Nanobody design against a Maricaulales serine kinase

The target was a serine kinase from Maricaulales, or possibly one domain of it.

Target sequence: MTKVARKVTICNARGLHARAAAKFVELAQGFDATIHVSRDGETVNADSIMELLMLAAAKGSVIGIESEGPDAERAADSLTELVEARFHEDE

The site spanned helices, neighbouring loops and parts of strands, with both nonpolar and charged side chains. The binder was a 124-residue nanobody (VHH).

Starting sequence: QVQLVESGGGMVQPGGSLRLSCAASGFIGDDDLMAWVRRAPGKGPEWVSTILWDDGKTYYADSVKGRFTISRDNAKNTLYLQMNSLKPEDTALYYCARRSGNYPGRGLNFFAYWGQGTQVTVSS

Predicted starting complex, target first:
């Protein structure tokens, strides 16, 4: 199966807070892919909002997105775009 | 100063129900979240459920989905956990936990504030 890795910098003011993490999880679950998110050597499953929240990725944090499966590239690209769009927050 | 006080634990037979309460003192902001975390005998902490304080959105661990319901009462600053269809493996000390939106803790220190816990025992 296809395996894809991306790095992206958190750029919204509030970082990977509860609403941002919820949007990330909802988007990730829409793809046929296994997705992991990493920060500073900690890797978590993107299916779990609590694991994502516990990364505490503030603005300026670099996170890794690893995606594996039939949708791996689409998922990684879509999740990267969500982060770069500041999780659709005004700041 | 923030204090969290849990209550409502007790002994119950398998299949029974309990409702836990957590009285919170102090202001709970829009960016805050509160959670229930449990610690079974001889085991580490296990997250159970989380509620976002502003819009009331809820999340559950797979092990409790469909059986437990987290809720809140903003006027009383109180968090609840309705536990139905209880199983022996739900036996644990249940903690109320809170994270302020700007708290910098991560990993094991994710939650800034913890209560003392309330014991739930499910056995015949």
């Amino acid at each position: 199966m296809t395996k894809v890795a991306r790095k992206v910098t958190i750029c919204n003011a509030r970082g990977l807070h509860a609403r941002a993490a919820a949007k990330f999880v909802e988007l990730a679950q829409g793809f046929d892919a296994t997705i992991h998110v990493s920060r500073d050597g900690e890797t978590v499953n993107a299916d779990s909002i609590m694991e994502l929240l516990m990364l505490a990725a503030a603005k300026g944090s670099v996170i890794g997105i690893e995606s594996e499966g039939p949708d791996a590239e689409r998922a990684a690209d879509s999740l990267t775009e969500l982060v770069e769009a500041r999780f659709h927050e005004d700041e | 100063q923030v204090q969290l006080v849990e209550s409502g634990g007790g002994m119950v037979q398998p299949g029974g129900s309990l409702r836990l309460s957590c009285a919170a003192s102090g202001f709970i902001g829009d960016d805050d979240l509160m959670a229930w975390v449990r610690r079974a005998p001889g085991k580490g902490p296990e997250w159970v459920s989380t509620i976002l304080w502003d819009d009331g959105k809820t999340y559950y661990a797979d092990s409790v989905k469909g059986r437990f319901t987290i809720s809140r009462d903003n006027a009383k600053n109180t968090l609840y956990l309705q536990m139905n269809s209880l199983k022996p493996e739900d036996t644990a000390l249940y903690y109320c936990a809170r994270r302020s939106g700007n708290y910098p803790g991560r990993g094991l220190n994710f939650f800034a504030y913890w209560g003392q816990g309330t014991q739930v025992t499910v056995s015949s």

Every structure and outcome here was a computed prediction, and none was measured in a lab. At each step a script mutated the parent sequence, meaning the best design so far. Numbering is sequential along each chain and follows no antibody scheme. Residues belong to the binder unless marked as the target's.

1. Arginine went in place of Gly105 in CDR3, in a design that could not be reliably placed on the target. What the mutation did to predicted binding was leave it about as it was. The placement stayed uncertain, so there were no contacts to interpret, and the starting design remained the parent sequence.

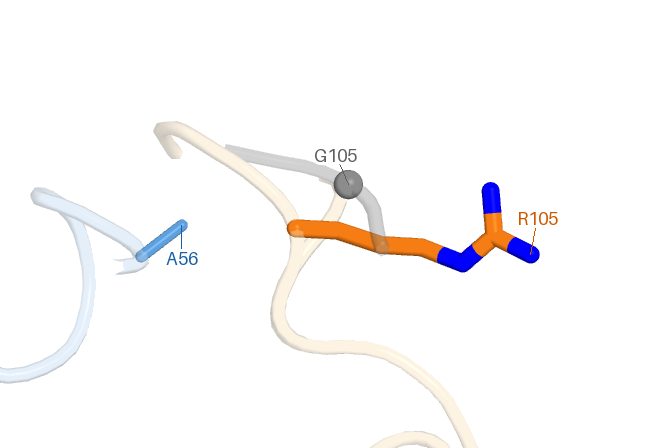
Arginine in place of Gly105 near target Ala56, with the old residue gray, the new one orange and the target's residues blue. Each close-up shows one of several predicted models, with close polar atoms joined by dashes; the description keeps to bonds found in a majority of the models.

2. Serine went in place of Gly29 in CDR1 and tryptophan in place of Leu108 in CDR3, where neither old residue had contacts that could be trusted. Provided both were present, the binder's modelled hold on the target tightened, and both were kept. Trp108 lay against target Met54, while Ser29 found no lasting partner. A broad ring on methionine may have anchored the loop, though neither mutation was tested alone.

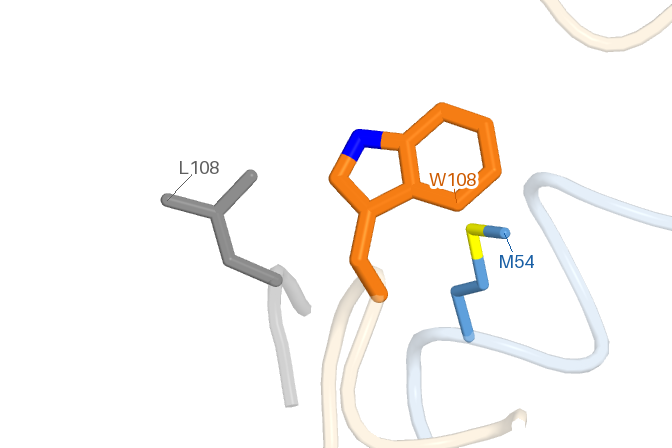
Tryptophan in place of Leu108, with target Met54.

3. CDR3 received methionine in place of Pro104, which had grazed target Ala56, and leucine in place of Phe111, which had rested on target Met50. After these mutations, predicted affinity was higher, and both were carried forward. Met104 lay along target Ala56, Ala57 and Ala58, while Leu111 only brushed target Met50 and Thr50 left it. Leu33 gained contact with target Ala18, and Arg99 with target His17. Flexible methionine plausibly suited the alanine-rich loop, but its share of the gain was not isolated.

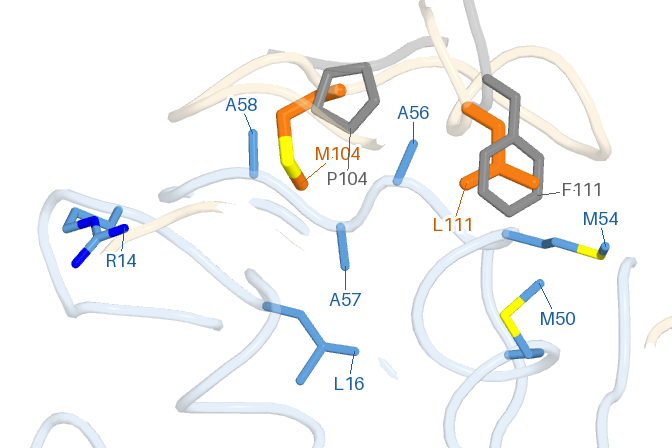
Methionine in place of Pro104 and leucine in place of Phe111, with target Met50 and Ala56 to Ala58.

4. Arginine went in place of Asp55 in CDR2, which had formed a salt bridge with target Arg19, and glutamate in place of Phe110 in CDR3, which had sat against target Met50, Leu53 and Met54. In their presence, modelled binding appeared greatly diminished, and both were discarded. The binder sat differently, with Arg55 unengaged and Glu110 touching target Met50 and hydrogen bonding to target Ser48 and the backbone of target Ile49. Reversing a charge beside arginine and putting a charge on a greasy patch could each have hurt.

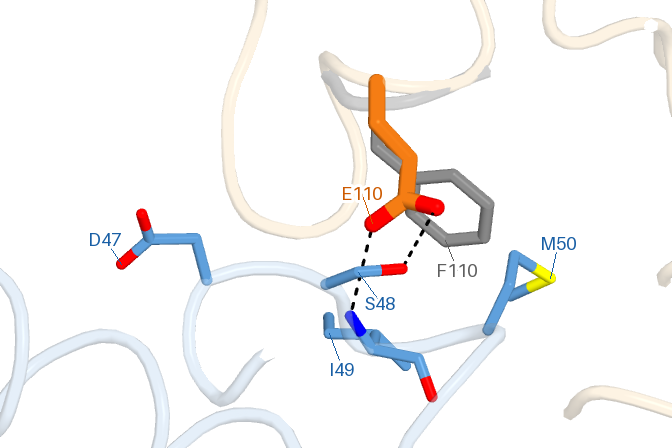
Glutamate in place of Phe110, with the old binder laid onto the new pose and target Asp47 to Met50.

5. Asparagine went in place of Leu33 in CDR1, which had touched target Ala18. The substitution sharply reduced predicted affinity and was not kept. The binder no longer had a reliable placement, which suggested that a small polar amide could not supply leucine's nonpolar support, whether to the interface or to the binder's own loops.

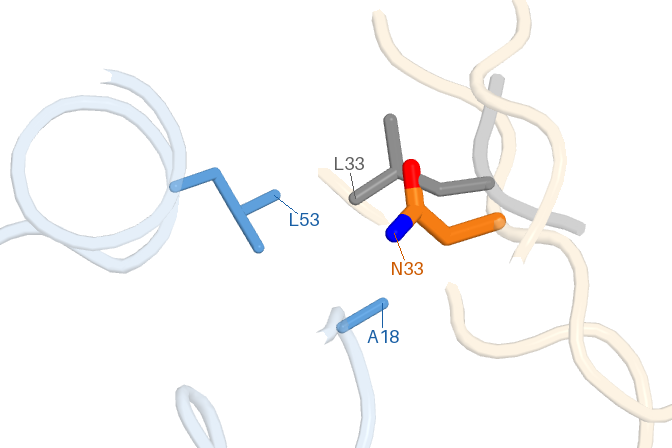
Asparagine in place of Leu33, with target Ala18 and Leu53.

6. Lysine went in place of Asp54 in CDR2, and proline in place of Arg106 in CDR3. Asp54 had paired with target Arg19, while Arg106 had formed salt bridges with target Asp40 and Glu42 and touched target Ala56, close to the like charge of target Arg39. What the pair did to computed binding was weaken it greatly, so the parent sequence stood. Lys54 had no stable partner, Pro106 only skimmed target Met54 and Ala56, and Arg99 left target His17. Lost charge pairing in both loops was the likely cause.

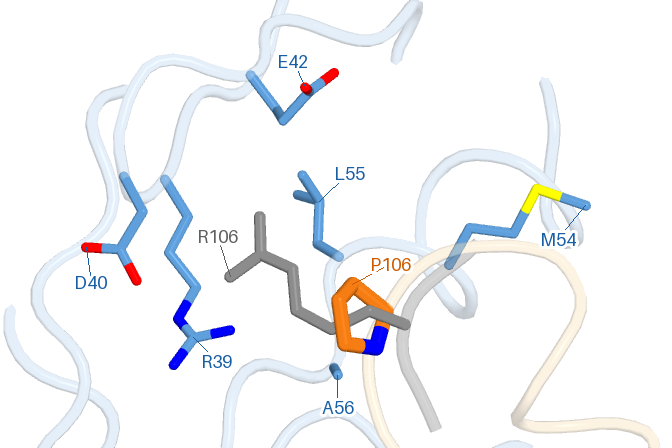
Proline in place of Arg106, with target Arg39, Asp40, Glu42 and Ala56.

7. Tyrosine went in place of Leu33, the neighbour of target Ala18, and valine in place of Thr50 in CDR2, which had just reached target Met50. With both present, the predicted hold loosened, and neither was kept. Tyr33 contacted target Ala18 and Leu53, and Val50 met target Met50. Trp47 gained a hydrogen bond to that methionine's backbone and contact with target Met54. However, Arg99, Met104 and Phe110 lost target His17, Ala57 and Met50 respectively, so the added bulk may have displaced CDR3.

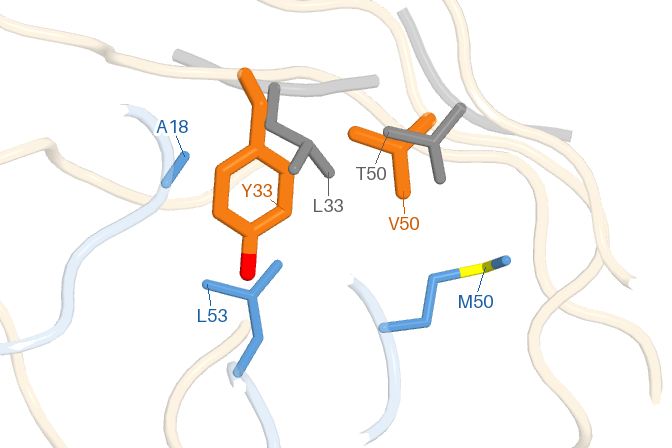
Tyrosine in place of Leu33 and valine in place of Thr50, with target Ala18, Met50 and Leu53.

8. Glycine went in place of Asp54, a salt-bridge partner of target Arg19. After this mutation, computed affinity was lower, and the aspartate stayed. Gly54 made no lasting contact, Asp55 also lost target Arg19, and Tyr59 lost its hydrogen bond to target Glu26. Asp31 picked up the arginine, apparently without making up the loss. Asp54 probably both supplied charge and helped position CDR2.

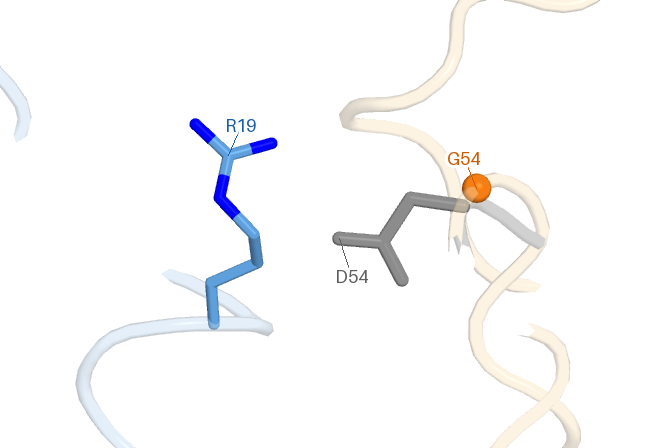
Glycine in place of Asp54, with target Arg19.

9. Isoleucine went in place of Met104, which had covered target Ala56 to Ala58. In its presence, predicted binding appeared diminished, and methionine was retained. Ile104 did not settle on the target, although Lys57 gained contact with target Glu26. Being nonpolar seemed insufficient here, perhaps because a side chain branched near the backbone lacks methionine's reach and flexibility.

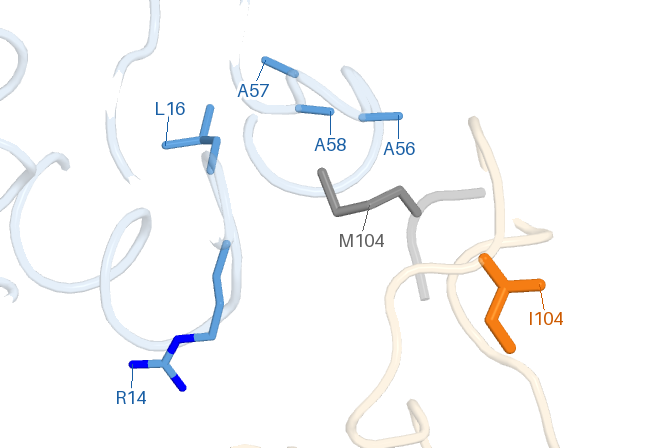
Isoleucine in place of Met104, with target Arg14, Leu16 and Ala56 to Ala58.

10. Asparagine went in place of Arg99 in CDR3, which had leaned on target His17. The substitution enhanced predicted affinity and entered the parent sequence. Asn99 had no consistent target contact. Trp47 gained target Ile49, while Leu33 lost target Ala18 and Phe110 lost target Met50 and Met54. These contacts did not explain the improvement.

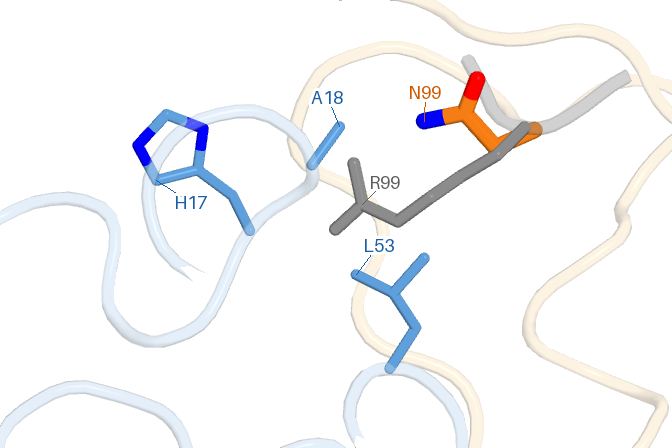
Asparagine in place of Arg99, with target His17, Ala18 and Leu53.

11. Tyrosine went in place of Ala35 in CDR1, which had lightly touched target Met50. Its effect on modelled binding was to weaken it severely, and it was dropped. Tyr35 pressed on target Met50 and Leu53, and Leu33, Leu52 and Trp108 gained target Ala18, Arg19 and Met50 respectively. Tyr59, however, lost its hydrogen bond to target Glu26. The added packing did not account for the result, though a large ring in an alanine-sized space may have strained the fit.

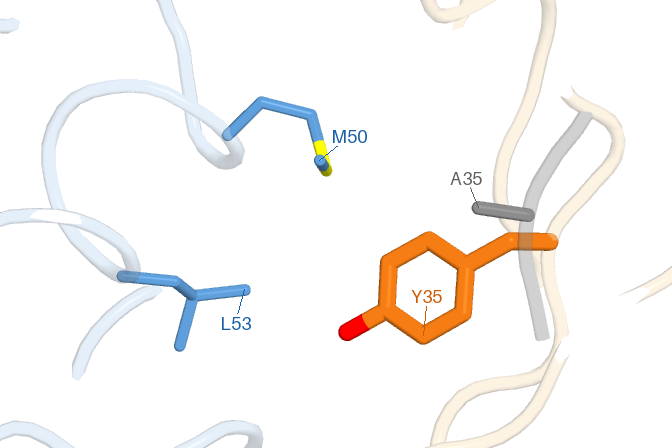
Tyrosine in place of Ala35, with target Met50 and Leu53.

12. Phenylalanine went in place of Trp108, which had rested on target Met54, and tyrosine in place of Phe110, which had rested on target Leu53. With the two present, the computed hold loosened, and the parent sequence was unchanged. Each new ring kept the same partner, so the contacts offered no explanation. A smaller ring at 108 or a hydroxyl in nonpolar surroundings at 110 might have been responsible.

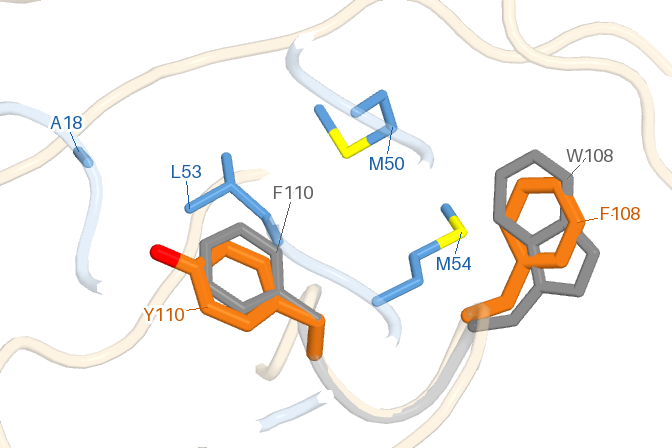
Phenylalanine in place of Trp108 and tyrosine in place of Phe110, with target Ala18, Met50, Leu53 and Met54.

13. Proline went in place of Ala112, a CDR3 residue without stable target contact. After the mutation, predicted affinity was higher, and it was carried forward. Pro112 also stayed off the target, but Leu52 now met target Ala18, and Asn102 lay against target His17 and hydrogen bonded to it. Proline restricts the backbone and may have held CDR3 in a shape that suited the site.

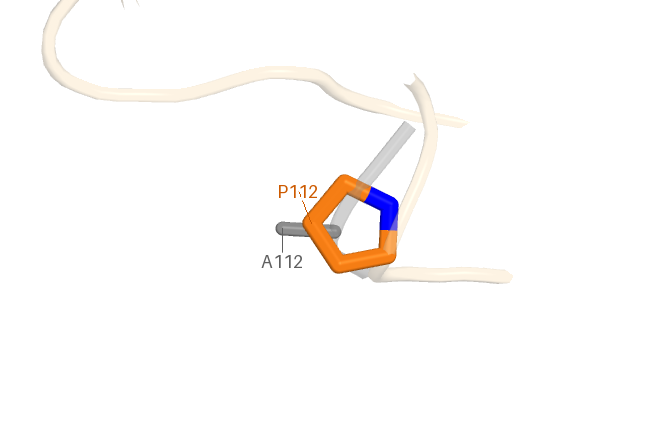
Proline in place of Ala112, with no target residue near enough to draw.

14. Tryptophan went in place of Asn102, the partner of target His17, and valine in place of Met104, which by then lay on target Gly15, Leu16, Ala56 and Ala58. In their presence, computed binding appeared much diminished, and both were rejected. Trp102 touched target Arg14 instead, Val104 was disengaged, and Leu52 left target Ala18. Valine probably fell short as isoleucine had, though the lost hydrogen bond could also have mattered.

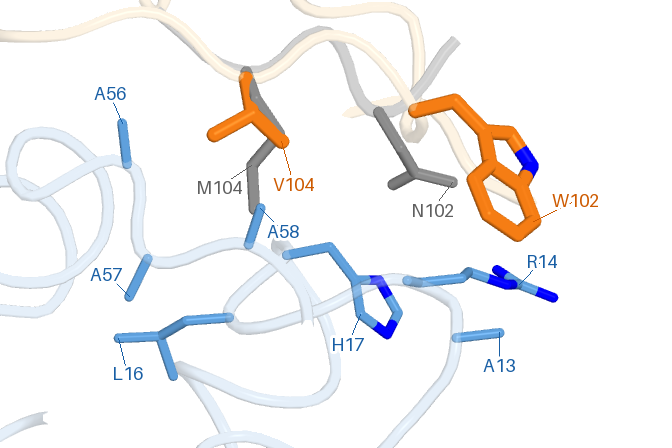
Tryptophan in place of Asn102 and valine in place of Met104, with target Arg14, Leu16, His17 and Ala56 to Ala58.

15. Arginine went in place of Ile28 in CDR1, which had no regular target partner, and phenylalanine in place of Trp108, which lay on target Met54. The substitutions greatly reduced predicted affinity and were not kept. Arg28 stayed unengaged and Phe108 kept target Met54. Leu52 left target Ala18, Asn102 lost its packing against target His17, and Met104 traded target Gly15 for target Ala57. Together with step 12, this hinted that position 108 needed the larger ring, but arginine might also have disturbed CDR1.

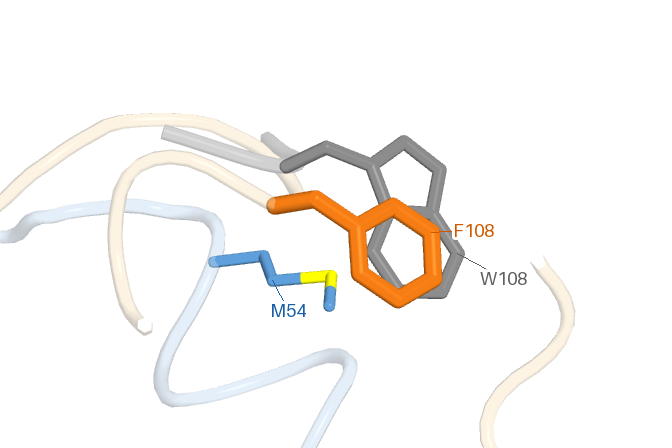
Phenylalanine in place of Trp108, with target Met54.

16. Lysine went in place of Tyr59 in CDR2, and leucine in place of Arg106. Tyr59 had touched target Ala22 and Ile49 and hydrogen bonded to target Glu26, while Arg106 had paired with target Asp40 and touched target Ala56. With both mutations present, the modelled hold loosened greatly, and neither was adopted. Lys59 kept target Ile49 and hydrogen bonded to target Gln29, and Leu106 kept only target Ala56. Thr50 and Trp108 gained target Met50, but Trp47 left target Ile49, Lys57 stopped packing against target Glu26, and Asn102 lost its hydrogen bond to target His17. The new packing apparently could not replace the lost polar pairings.

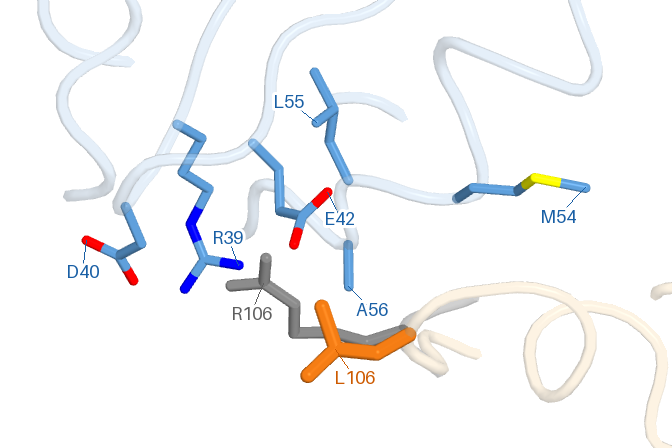
Leucine in place of Arg106, with target Arg39, Asp40, Glu42 and Ala56.

The best design was the parent sequence from step 13, carrying Ser29, Asn99, Met104, Trp108, Leu111 and Pro112. Its predicted binding was far better than that of the start, and its interface was modelled with confidence.

Final sequence: QVQLVESGGGMVQPGGSLRLSCAASGFISDDDLMAWVRRAPGKGPEWVSTILWDDGKTYYADSVKGRFTISRDNAKNTLYLQMNSLKPEDTALYYCARNSGNYMGRGWNFLPYWGQGTQVTVSS

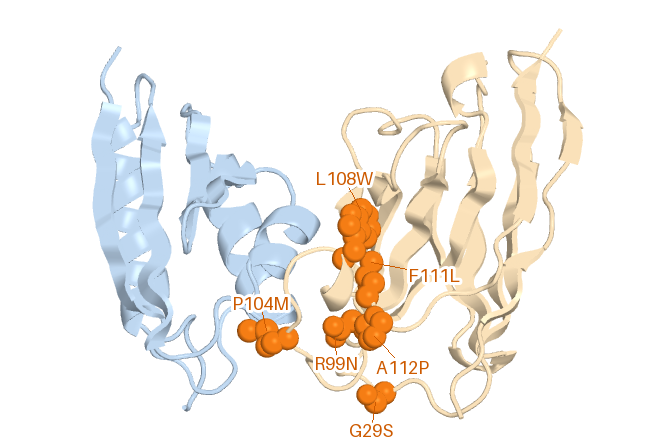
The whole final complex, with the target pale blue, the binder pale orange and side chains that differ from the start as orange spheres.

The predictions favored a binder that covered the target's nonpolar Ile49, Met50, Leu53 and Met54 with aromatic side chains, here Trp47, Trp108 and Phe110, alongside a backbone hydrogen bond from Gly107 to target Met54. At position 104 they favored long, unbranched methionine against the target's loops.

Around that patch they favored matched polar groups: Asp54 and Asp55 for target Arg19, Asp31 for target Arg14, Arg106 for target Asp40, Lys57 and Tyr59 for target Glu26, and Asn102 for target His17. Away from direct contact, they preferred asparagine at 99 and proline at 112.

Single mutations argued against asparagine at 33, a bulky ring at 35, loss of the acid at 54 and a branched side chain at 104. Paired mutations argued, less directly, against shrinking Trp108, making Phe110 more polar, reversing the CDR2 acids' charge, or replacing Tyr59, Asn102 or Arg106. Extra packing on target Met50 did not improve predicted binding in the variants that gave up established contacts for it.